Target, a centromere protein C-like sequence from Bifurcata (possibly a single domain): MYSFSAFVTDCVSSSNSHLLFISDDTVSIYKHLNTPFFSAGKLILKPLKEKGFQYSHTDTLVYHISCGKLLLTLYDQCYRLTAGDYFFIPPGNVYNIRNLLNKECVVFFTQMKGSRSENS

Starting design, an 88-residue minibinder: MEIKIEFNSSDEEKKEEIAKEALKIAKEYLAEILKEFGGKNIVVEKIVLKIKKVKDGWYNLKIYFYFKDDPDRPIQVYDDIIEIIDEN

Predicted structure:
Amino acid sequence: MYSFSAFVTDCVSSSNSHLLFISDDTVSIYKHLNTPFFSAGKLILKPLKEKGFQYSHTDTLVYHISCGKLLLTLYDQCYRLTAGDYFFIPPGNVYNIRNLLNKECVVFFTQMKGSRSENS
Amino acid sequence: MEIKIEFNSSDEEKKEEIAKEALKIAKEYLAEILKEFGGKNIVVEKIVLKIKKVKDGWYNLKIYFYFKDDPDRPIQVYDDIIEIIDEN
Repeated sequence: MYSFSAFVTDCVSSSNSHLLFISDDTVSIYKHLNTPFFSAGKLILKPLKEKGFQYSHTDTLVYHISCGKLLLTLYDQCYRLTAGDYFFIPPGNVYNIRNLLNKECVVFFTQMKGSRSENS
Repeated sequence: MEIKIEFNSSDEEKKEEIAKEALKIAKEYLAEILKEFGGKNIVVEKIVLKIKKVKDGWYNLKIYFYFKDDPDRPIQVYDDIIEIIDEN
């Protein structure tokens, strides 16, 4: 049997350390990790607000709902999701997320960036 | 097709440089998206670029495409940080 220990010194972001904070009337985004291959952080939807329709292009986006309830619209299908749920958006998809509660909805995200070069 | 650029700050020293880089990205994404949907012709009638300063030299760029078939529901096709390196 093998035991694993976390190699935390090279890959750790401290709990109150974030690379970027971006906020508008709808959402606050804290990006904690950002590399050419992925980014990760949390997204806070303000009460009853929605992020708006987005296109994933070549990225895969994985979301985990930490707190609240939201409505996922993936193309023309709607899914009601709650704290503890996971979902992902495959490349080439249009989607939206809307906060269903009159309180903040907290969602953790991981964006796996497509294999596009930083190119020309 | 119409292109609109919106800055969320009064940082006018770098507006031209930021707009130029933002437009370059928007044109690249437009070309890629039209190519990816080559089996069906889609028409983008309007592009809106929203730019917000995050910190020195770093700007959040959001790009929205408005499609002729559904002009009331823009689709965000880009949301990332761009770095502007200048002579300063």

The site centered on a target loop running from K51 to H57. The binder's fourth strand lay along this loop, with binder Q76 forming backbone hydrogen bonds to target F53 and Y55. The ring of target Y55 was surrounded by I75 and V77 from that strand and by I33 and F37 from the binder's first helix, while binder E36 hydrogen-bonded to target Y55 and H57. A second patch, target L20 to S23, met binder K52, W58, N60 and I81. Binder D79 and D80 formed salt bridges with target K51 and K31, respectively.

All structures and changes in binding described here were computed, and none was checked by experiment. Each mutant was compared with its parent, the best design up to that point.

## Mutant 1: V54->S

V54->S seemed to diminish predicted affinity. In the parent, this valine on the binder's second strand only grazed target L20, F21 and I22. The mutant could not be placed on the target with confidence, so its contacts were unknown. Serine is more polar than valine and less inclined to form a strand, so it may have suited both the fold and the hydrophobic surroundings less well. The substitution was discarded.

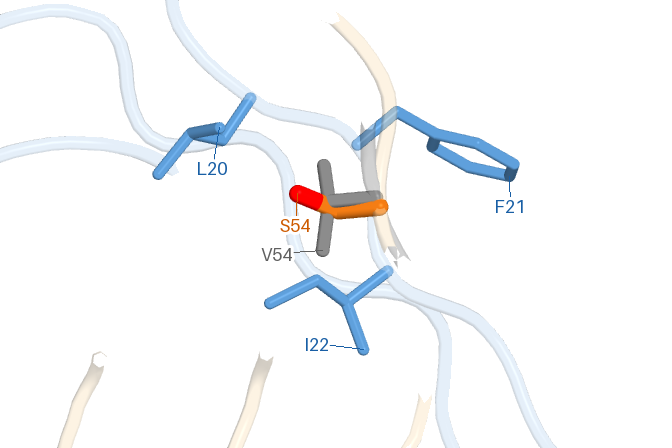
V54->S is laid onto the parent's pose beside target L20, F21 and I22, with the old side chain in gray, the new one in orange and target residues in blue. In every panel, a dashed line is a polar contact in that particular model; the text follows the consensus of the predictions, so the two can differ.

## Mutant 2: E32->Q

The sequence containing E32->Q was predicted to bind the target about as tightly as the parent. On the first helix, E32 had made marginal contact with target H57 and R116. Glutamine did likewise and also brushed target T58, while binder V77 gained a backbone hydrogen bond to target H57. The negative charge apparently contributed little here, despite the nearby arginine. The parent was retained.

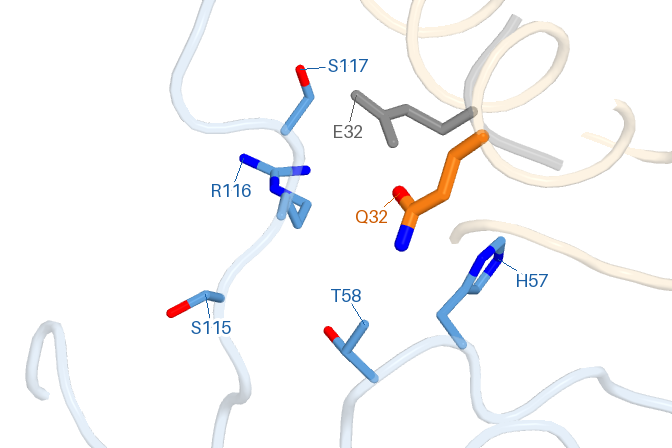
E32->Q is shown with target H57, T58 and S115 to S117.

## Mutant 3: P74->F

For P74->F, the computed verdict was a loss. The proline sat in the loop leading into the fourth strand and lightly touched target F53. No reliable pose emerged with phenylalanine. So faint a contact did not explain the loss, but proline restricts the backbone and may have helped position the strand that followed. P74 was kept.

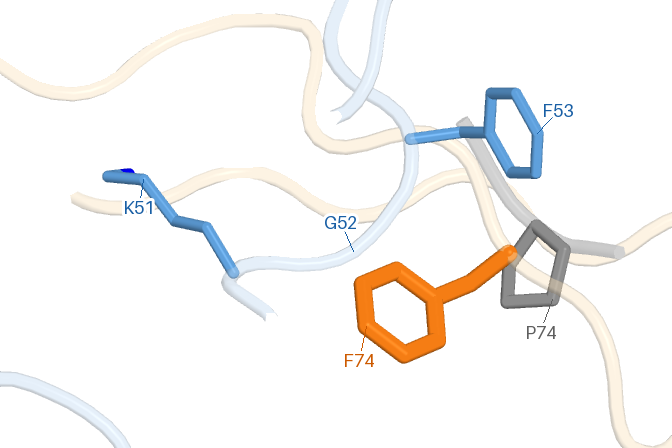
P74->F is shown with target K51, G52 and F53.

## Mutant 4: K24->L

K24->L made essentially no difference to predicted binding. Neither lysine nor leucine at this position on the first helix had a persistent contact with the target. The added hydrophobic surface presumably had no partner to bury against, and the substitution was not carried forward.

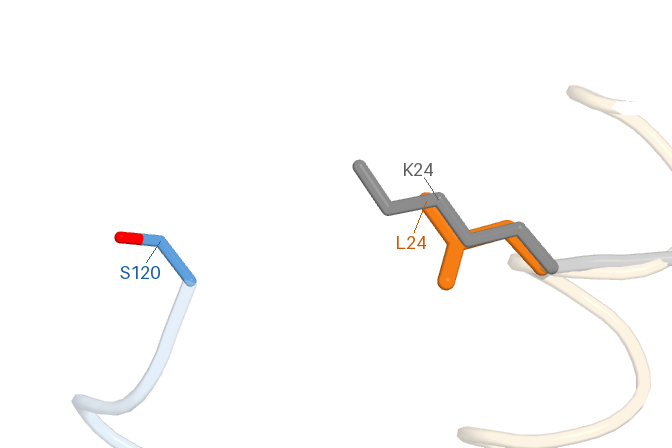
K24->L is shown with target S120.

## Mutant 5: I75->T

I75->T appeared to reduce modelled affinity sharply. The isoleucine, on the fourth strand, had rested against target Q54, Y55 and V94, whereas the mutant gave no dependable pose. Threonine retains a branched shape but is smaller and carries a hydroxyl group. The result suggested that branching alone was insufficient and that this patch required nonpolar bulk. The parent was unchanged.

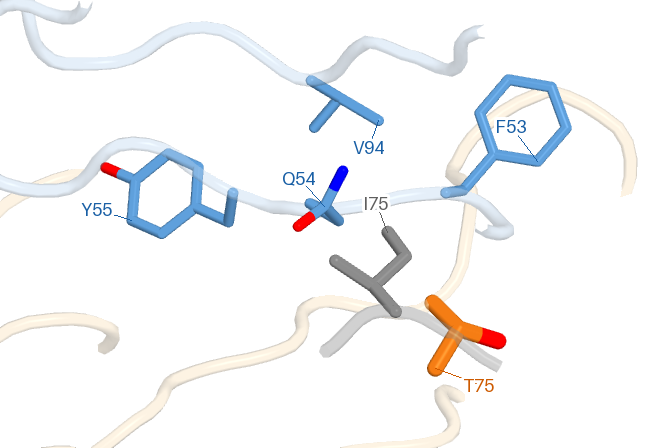
I75->T is laid onto the parent's pose beside target F53, Q54, Y55 and V94.

## Mutant 6: I75->Y

The sequence containing I75->Y was predicted to bind far more loosely. It replaced the same side chain next to target Q54, Y55 and V94, and again the binder's placement was uncertain. Tyrosine offers ample surface, but its long, rigid ring probably did not fit the space that isoleucine filled. Together with threonine, it pointed to a requirement for a particular shape as well as hydrophobicity. I75 was kept.

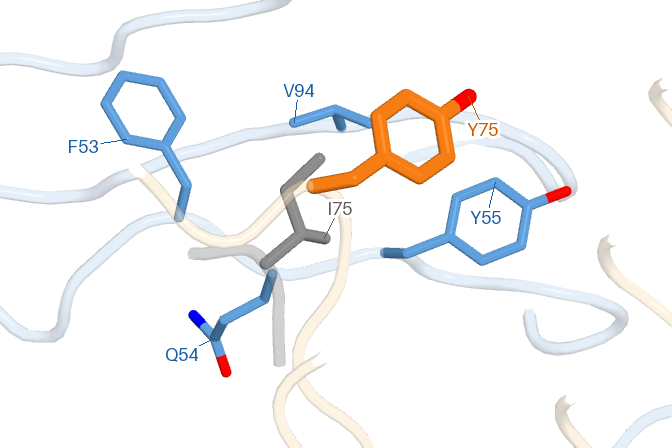
I75->Y is laid onto the parent's pose beside target F53, Q54, Y55 and V94.

## Mutant 7: Q76->W

Q76->W was evaluated as a large predicted loss. The glutamine had paired its backbone with target F53 and Y55 and lain against target Q54. The mutant yielded no trustworthy pose. Although tryptophan can make the same backbone hydrogen bonds, its bulky indole may have kept the chains from approaching closely enough to form them. The substitution was dropped.

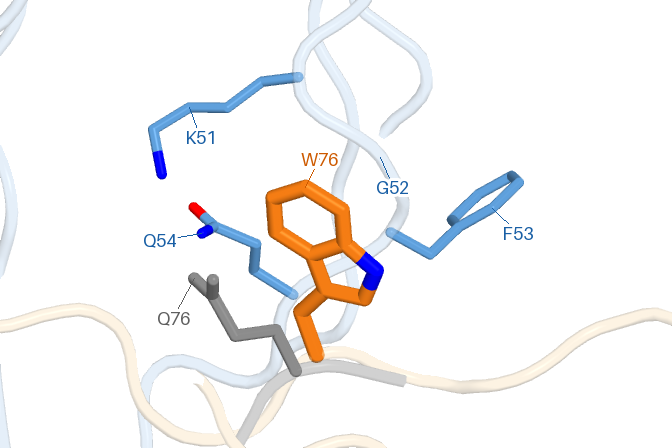
Q76->W is shown with target K51, G52, F53 and Q54.

## Mutant 8: V54->L and Q76->K

V54->L and Q76->K together made predicted binding much weaker. Binder V54 had skirted target L20 to I22, and binder Q76 had supplied the backbone pairing with target F53 and Y55. The new contacts could not be assigned because the pose was unreliable. Leucine may have fitted the second strand poorly, or lysine may have been repelled by target K51, but the effects could not be separated. Neither substitution was kept.

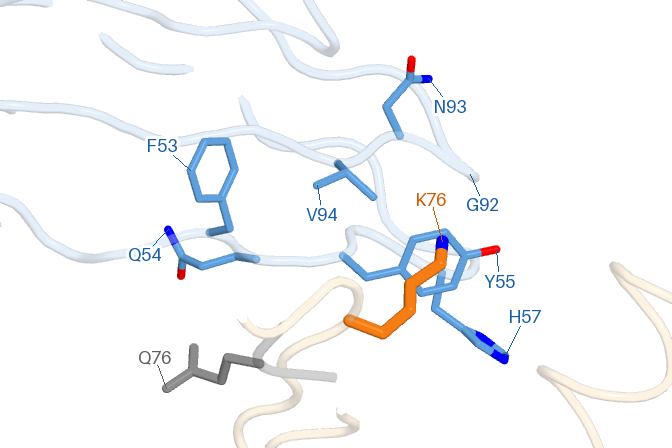
Q76->K is laid onto the parent's pose among target residues including F53, Q54, Y55, H57 and V94.

## Mutant 9: I25->M and Q76->V

I25->M with Q76->V seemed to enhance predicted affinity. On the first helix, I25 had made no lasting target contact, whereas the longer, more flexible methionine reached target F4. Binder V76 preserved the backbone hydrogen bonds to target F53 and Y55 and the contact with target Q54. The pose shifted, and binder R73 lost its contact with target F53, as binder D79 lost its salt bridge to target K51.

The new hydrophobic contact, valine's preference for a strand conformation, or both may have outweighed those losses. Neither substitution was tested alone, so the gain belonged to the pair. This mutant became the parent.

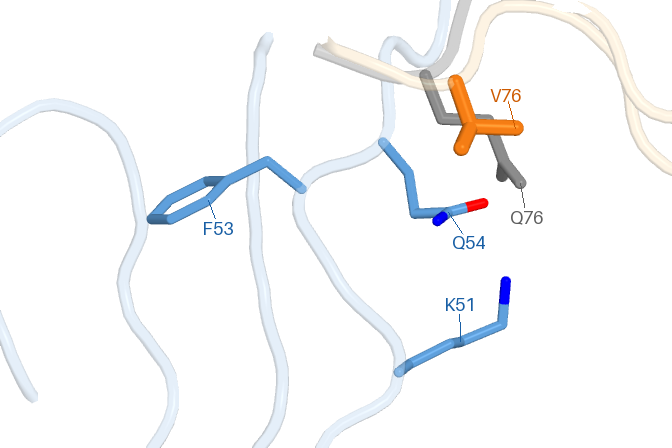
Q76->V is shown with target K51, F53 and Q54.

## Mutant 10: Y78->F

The sequence containing Y78->F was predicted to bind the target more tightly. In the new parent, Y78 on the fourth strand lay against target F4, and phenylalanine kept that contact. The contacts alone therefore did not account for the gain. Removing the hydroxyl may have avoided the cost of partly burying a polar group in a nonpolar setting. The substitution was carried forward.

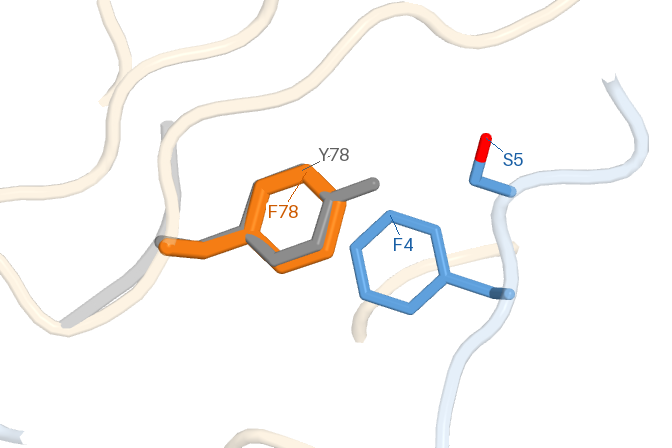
Y78->F is shown with target F4 and S5.

## Mutant 11: V54->F

The computed verdict on V54->F was a large loss. In this parent, V54 had no consistent target contact, and phenylalanine gained only glancing contact with target L19, L20 and F21. The binder moved, restoring the contact of its R73 with target F53 but breaking the hydrogen bond from its K52 to the backbone of target S23.

The ring may have displaced this edge of the binder. Since serine had also fared worse, as had leucine in a double mutant, the position seemed to suit a compact, nonpolar residue that favors a strand. V54 was retained.

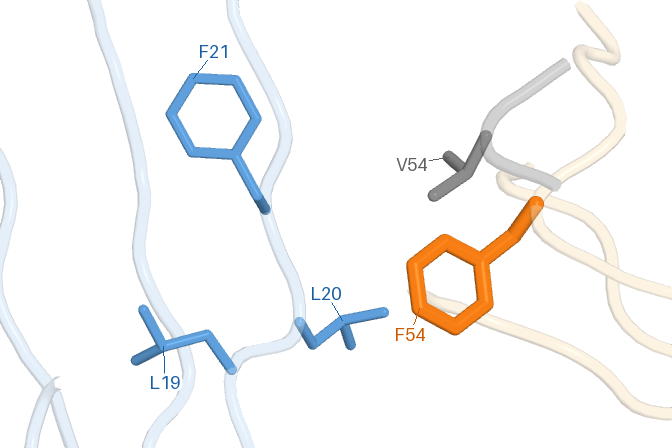
V54->F is shown with target L19, L20 and F21.

## Mutant 12: R73->H and F78->W

R73->H combined with F78->W made modelled binding weaker. At binder loop position 73, neither arginine nor histidine steadily engaged the target. At position 78, tryptophan lost the contact that phenylalanine had made with target F4. The pose changed, and binder W58 came to rest on target L20. A poor fit of the larger ring was a plausible cause, although an effect of histidine could not be excluded. Both substitutions were discarded.

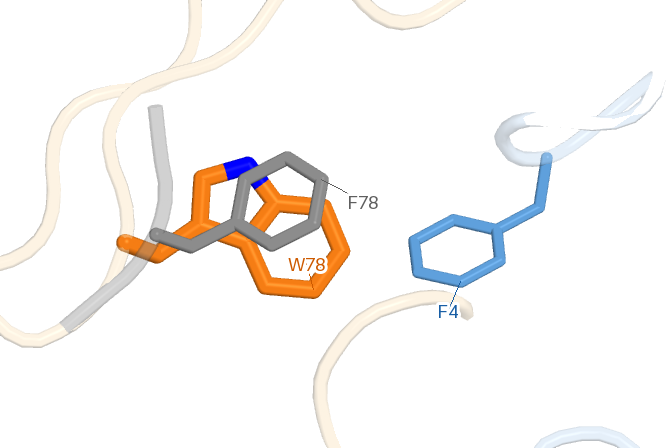
F78->W is shown with target F4.

## Mutant 13: K52->V

K52->V appeared to lower predicted affinity. From the second strand, the lysine had hydrogen-bonded to the backbone of target S23, while valine made no sustained contact. Valine is short and has no side-chain donor, so loss of that bond was the likely explanation. The parent kept K52.

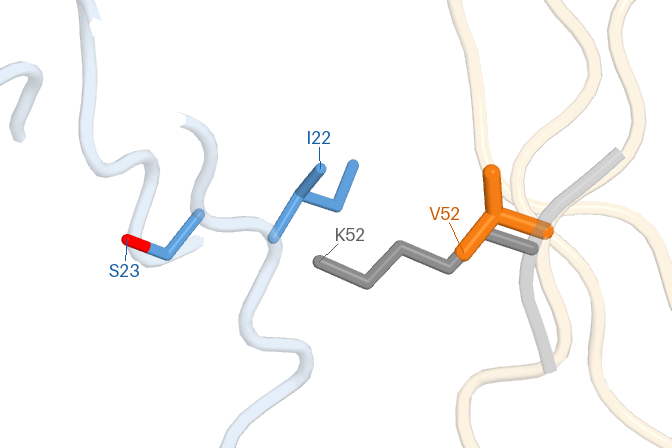
K52->V is shown with target I22 and S23.

## Mutant 14: D80->S

The sequence containing D80->S was predicted to bind much more loosely. The aspartate, on the fourth strand, had formed a salt bridge with target K31. Serine found no stable partner, and the binder shifted. A neutral hydroxyl apparently could not replace the carboxylate, which may have helped fix the binder's orientation. The substitution was rejected.

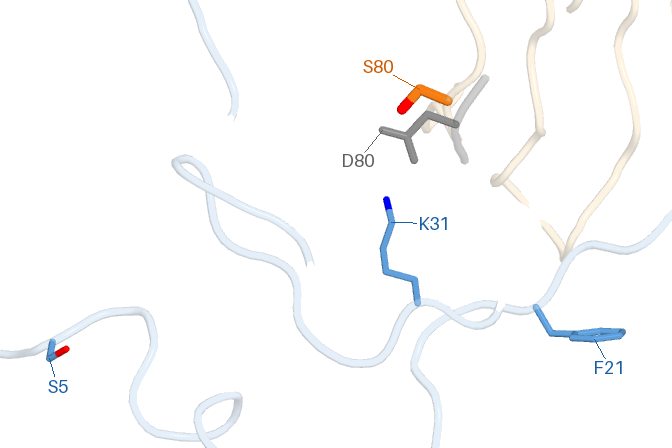
D80->S is shown with target S5, F21 and K31.

## Mutant 15: K55->I

K55->I was evaluated as a predicted gain. The lysine, on the second strand, had not engaged the target consistently, but isoleucine settled against target F7. Elsewhere, binder Y29 gained contact with target Y2, and binder W58 with target S5. A nonpolar, strand-favoring side chain probably gave the aromatic ring a better surface and helped the target's N-terminal segment lie along the binder. This mutant became the parent.

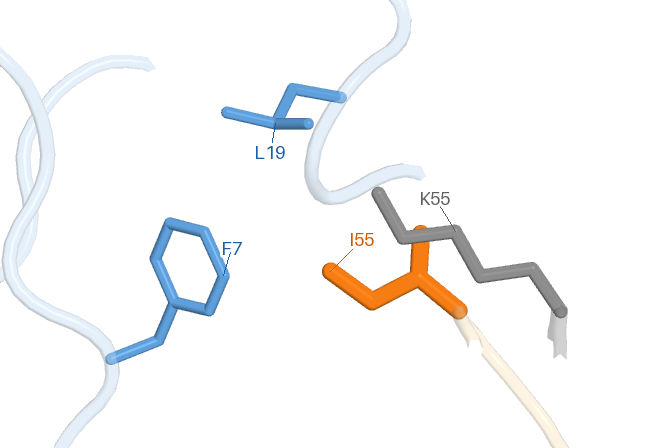
K55->I is shown with target F7 and L19.

## Mutant 16: E36->F

E36->F made predicted binding far weaker. The glutamate on the first helix had hydrogen-bonded to target Y55 and H57. Phenylalanine instead pressed against target Y55, Y75, G92, N93 and V94 in an altered pose. Binder E17, I18 and E21 picked up contacts with target Y2, F4 and S3, respectively, while binder Y29, I33 and F37 lost theirs with target Y2, H57 and Y55.

The added packing apparently did not compensate for the missing hydrogen bonds and the disturbed fit of the helix. E36 was retained.

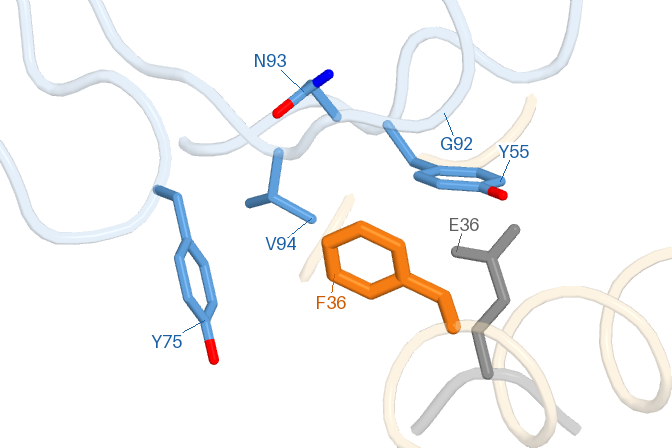
E36->F is shown with target Y55, Y75, G92, N93 and V94, with the parent binder laid onto the mutant's pose.

## Mutant 17: A26->Q and I75->L

A26->Q with I75->L seemed to diminish predicted affinity greatly. On the first helix, A26 had only just reached target F4, while binder I75 had nestled among target F53, Q54, Y55 and V94. The mutant could not be positioned reliably. Glutamine may have crowded a space suited to alanine, or leucine's different branching may have spoiled the fit, in line with the earlier sensitivity of position 75. Neither cause was isolated, and the parent was kept.

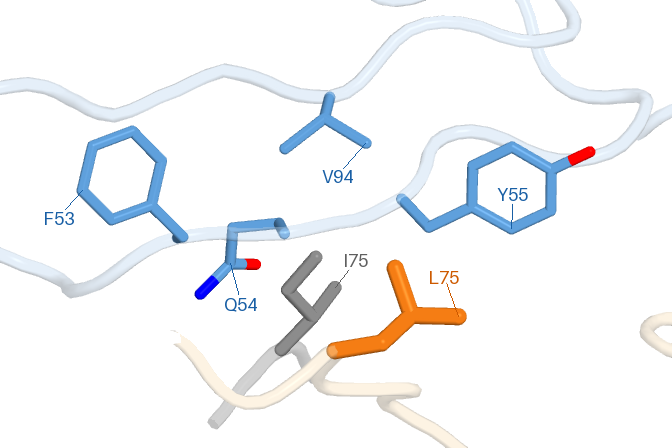
I75->L is laid onto the parent's pose beside target F53, Q54, Y55 and V94.

## The resulting design and the target's preferences

The best design overall was mutant 15: MEIKIEFNSSDEEKKEEIAKEALKMAKEYLAEILKEFGGKNIVVEKIVLKIKKVIDGWYNLKIYFYFKDDPDRPIVVFDDIIEIIDEN

It carried I25->M, K55->I, Q76->V and Y78->F, and was predicted to bind far better than the starting design, with a confidently modelled interface. The binder R73 contact with target F53 and the binder D79 salt bridge with target K51, both lost in mutant 9, were present in this model.

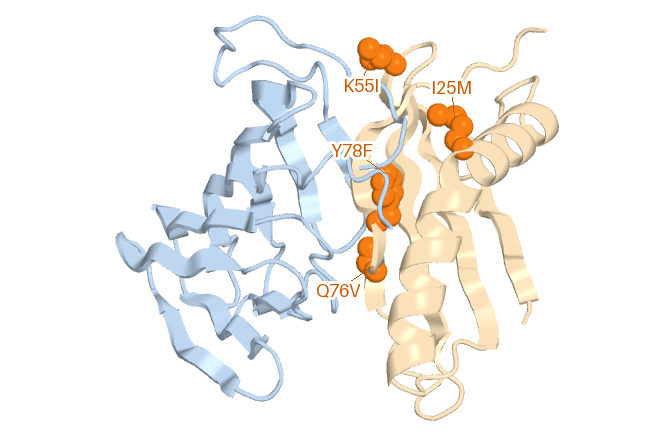
The whole final complex is shown with the target in pale blue, the binder in pale orange and the side chains that differ from the start as orange spheres.

The predictions favored a binder whose fourth strand paired with the backbone of target F53 and Y55. Valine or glutamine at binder position 76 supported that pairing, and isoleucine was preferred at 75. Nonpolar binder residues at 33, 37 and 77 completed the packing around target Y55. The favored polar anchors were binder E36 for target Y55 and H57, binder K52 for the backbone of target S23, and binder D80 for target K31 and, in the final model, K113.

Every predicted gain involved a nonpolar side chain facing the target's aromatic N-terminal segment. Phenylalanine at binder position 78 met target F4, isoleucine at 55 met target F7, and methionine at 25, tested only alongside V76, also met target F4.

The predictions argued against removing the polar anchors, replacing binder P74, or changing the size and polarity of binder V54 and I75. They also disfavored introducing aromatic rings at binder positions 36, 54, 75 and 76. Added hydrophobicity was favored where it met a nonpolar target partner while leaving the backbone pairing and those polar anchors in place.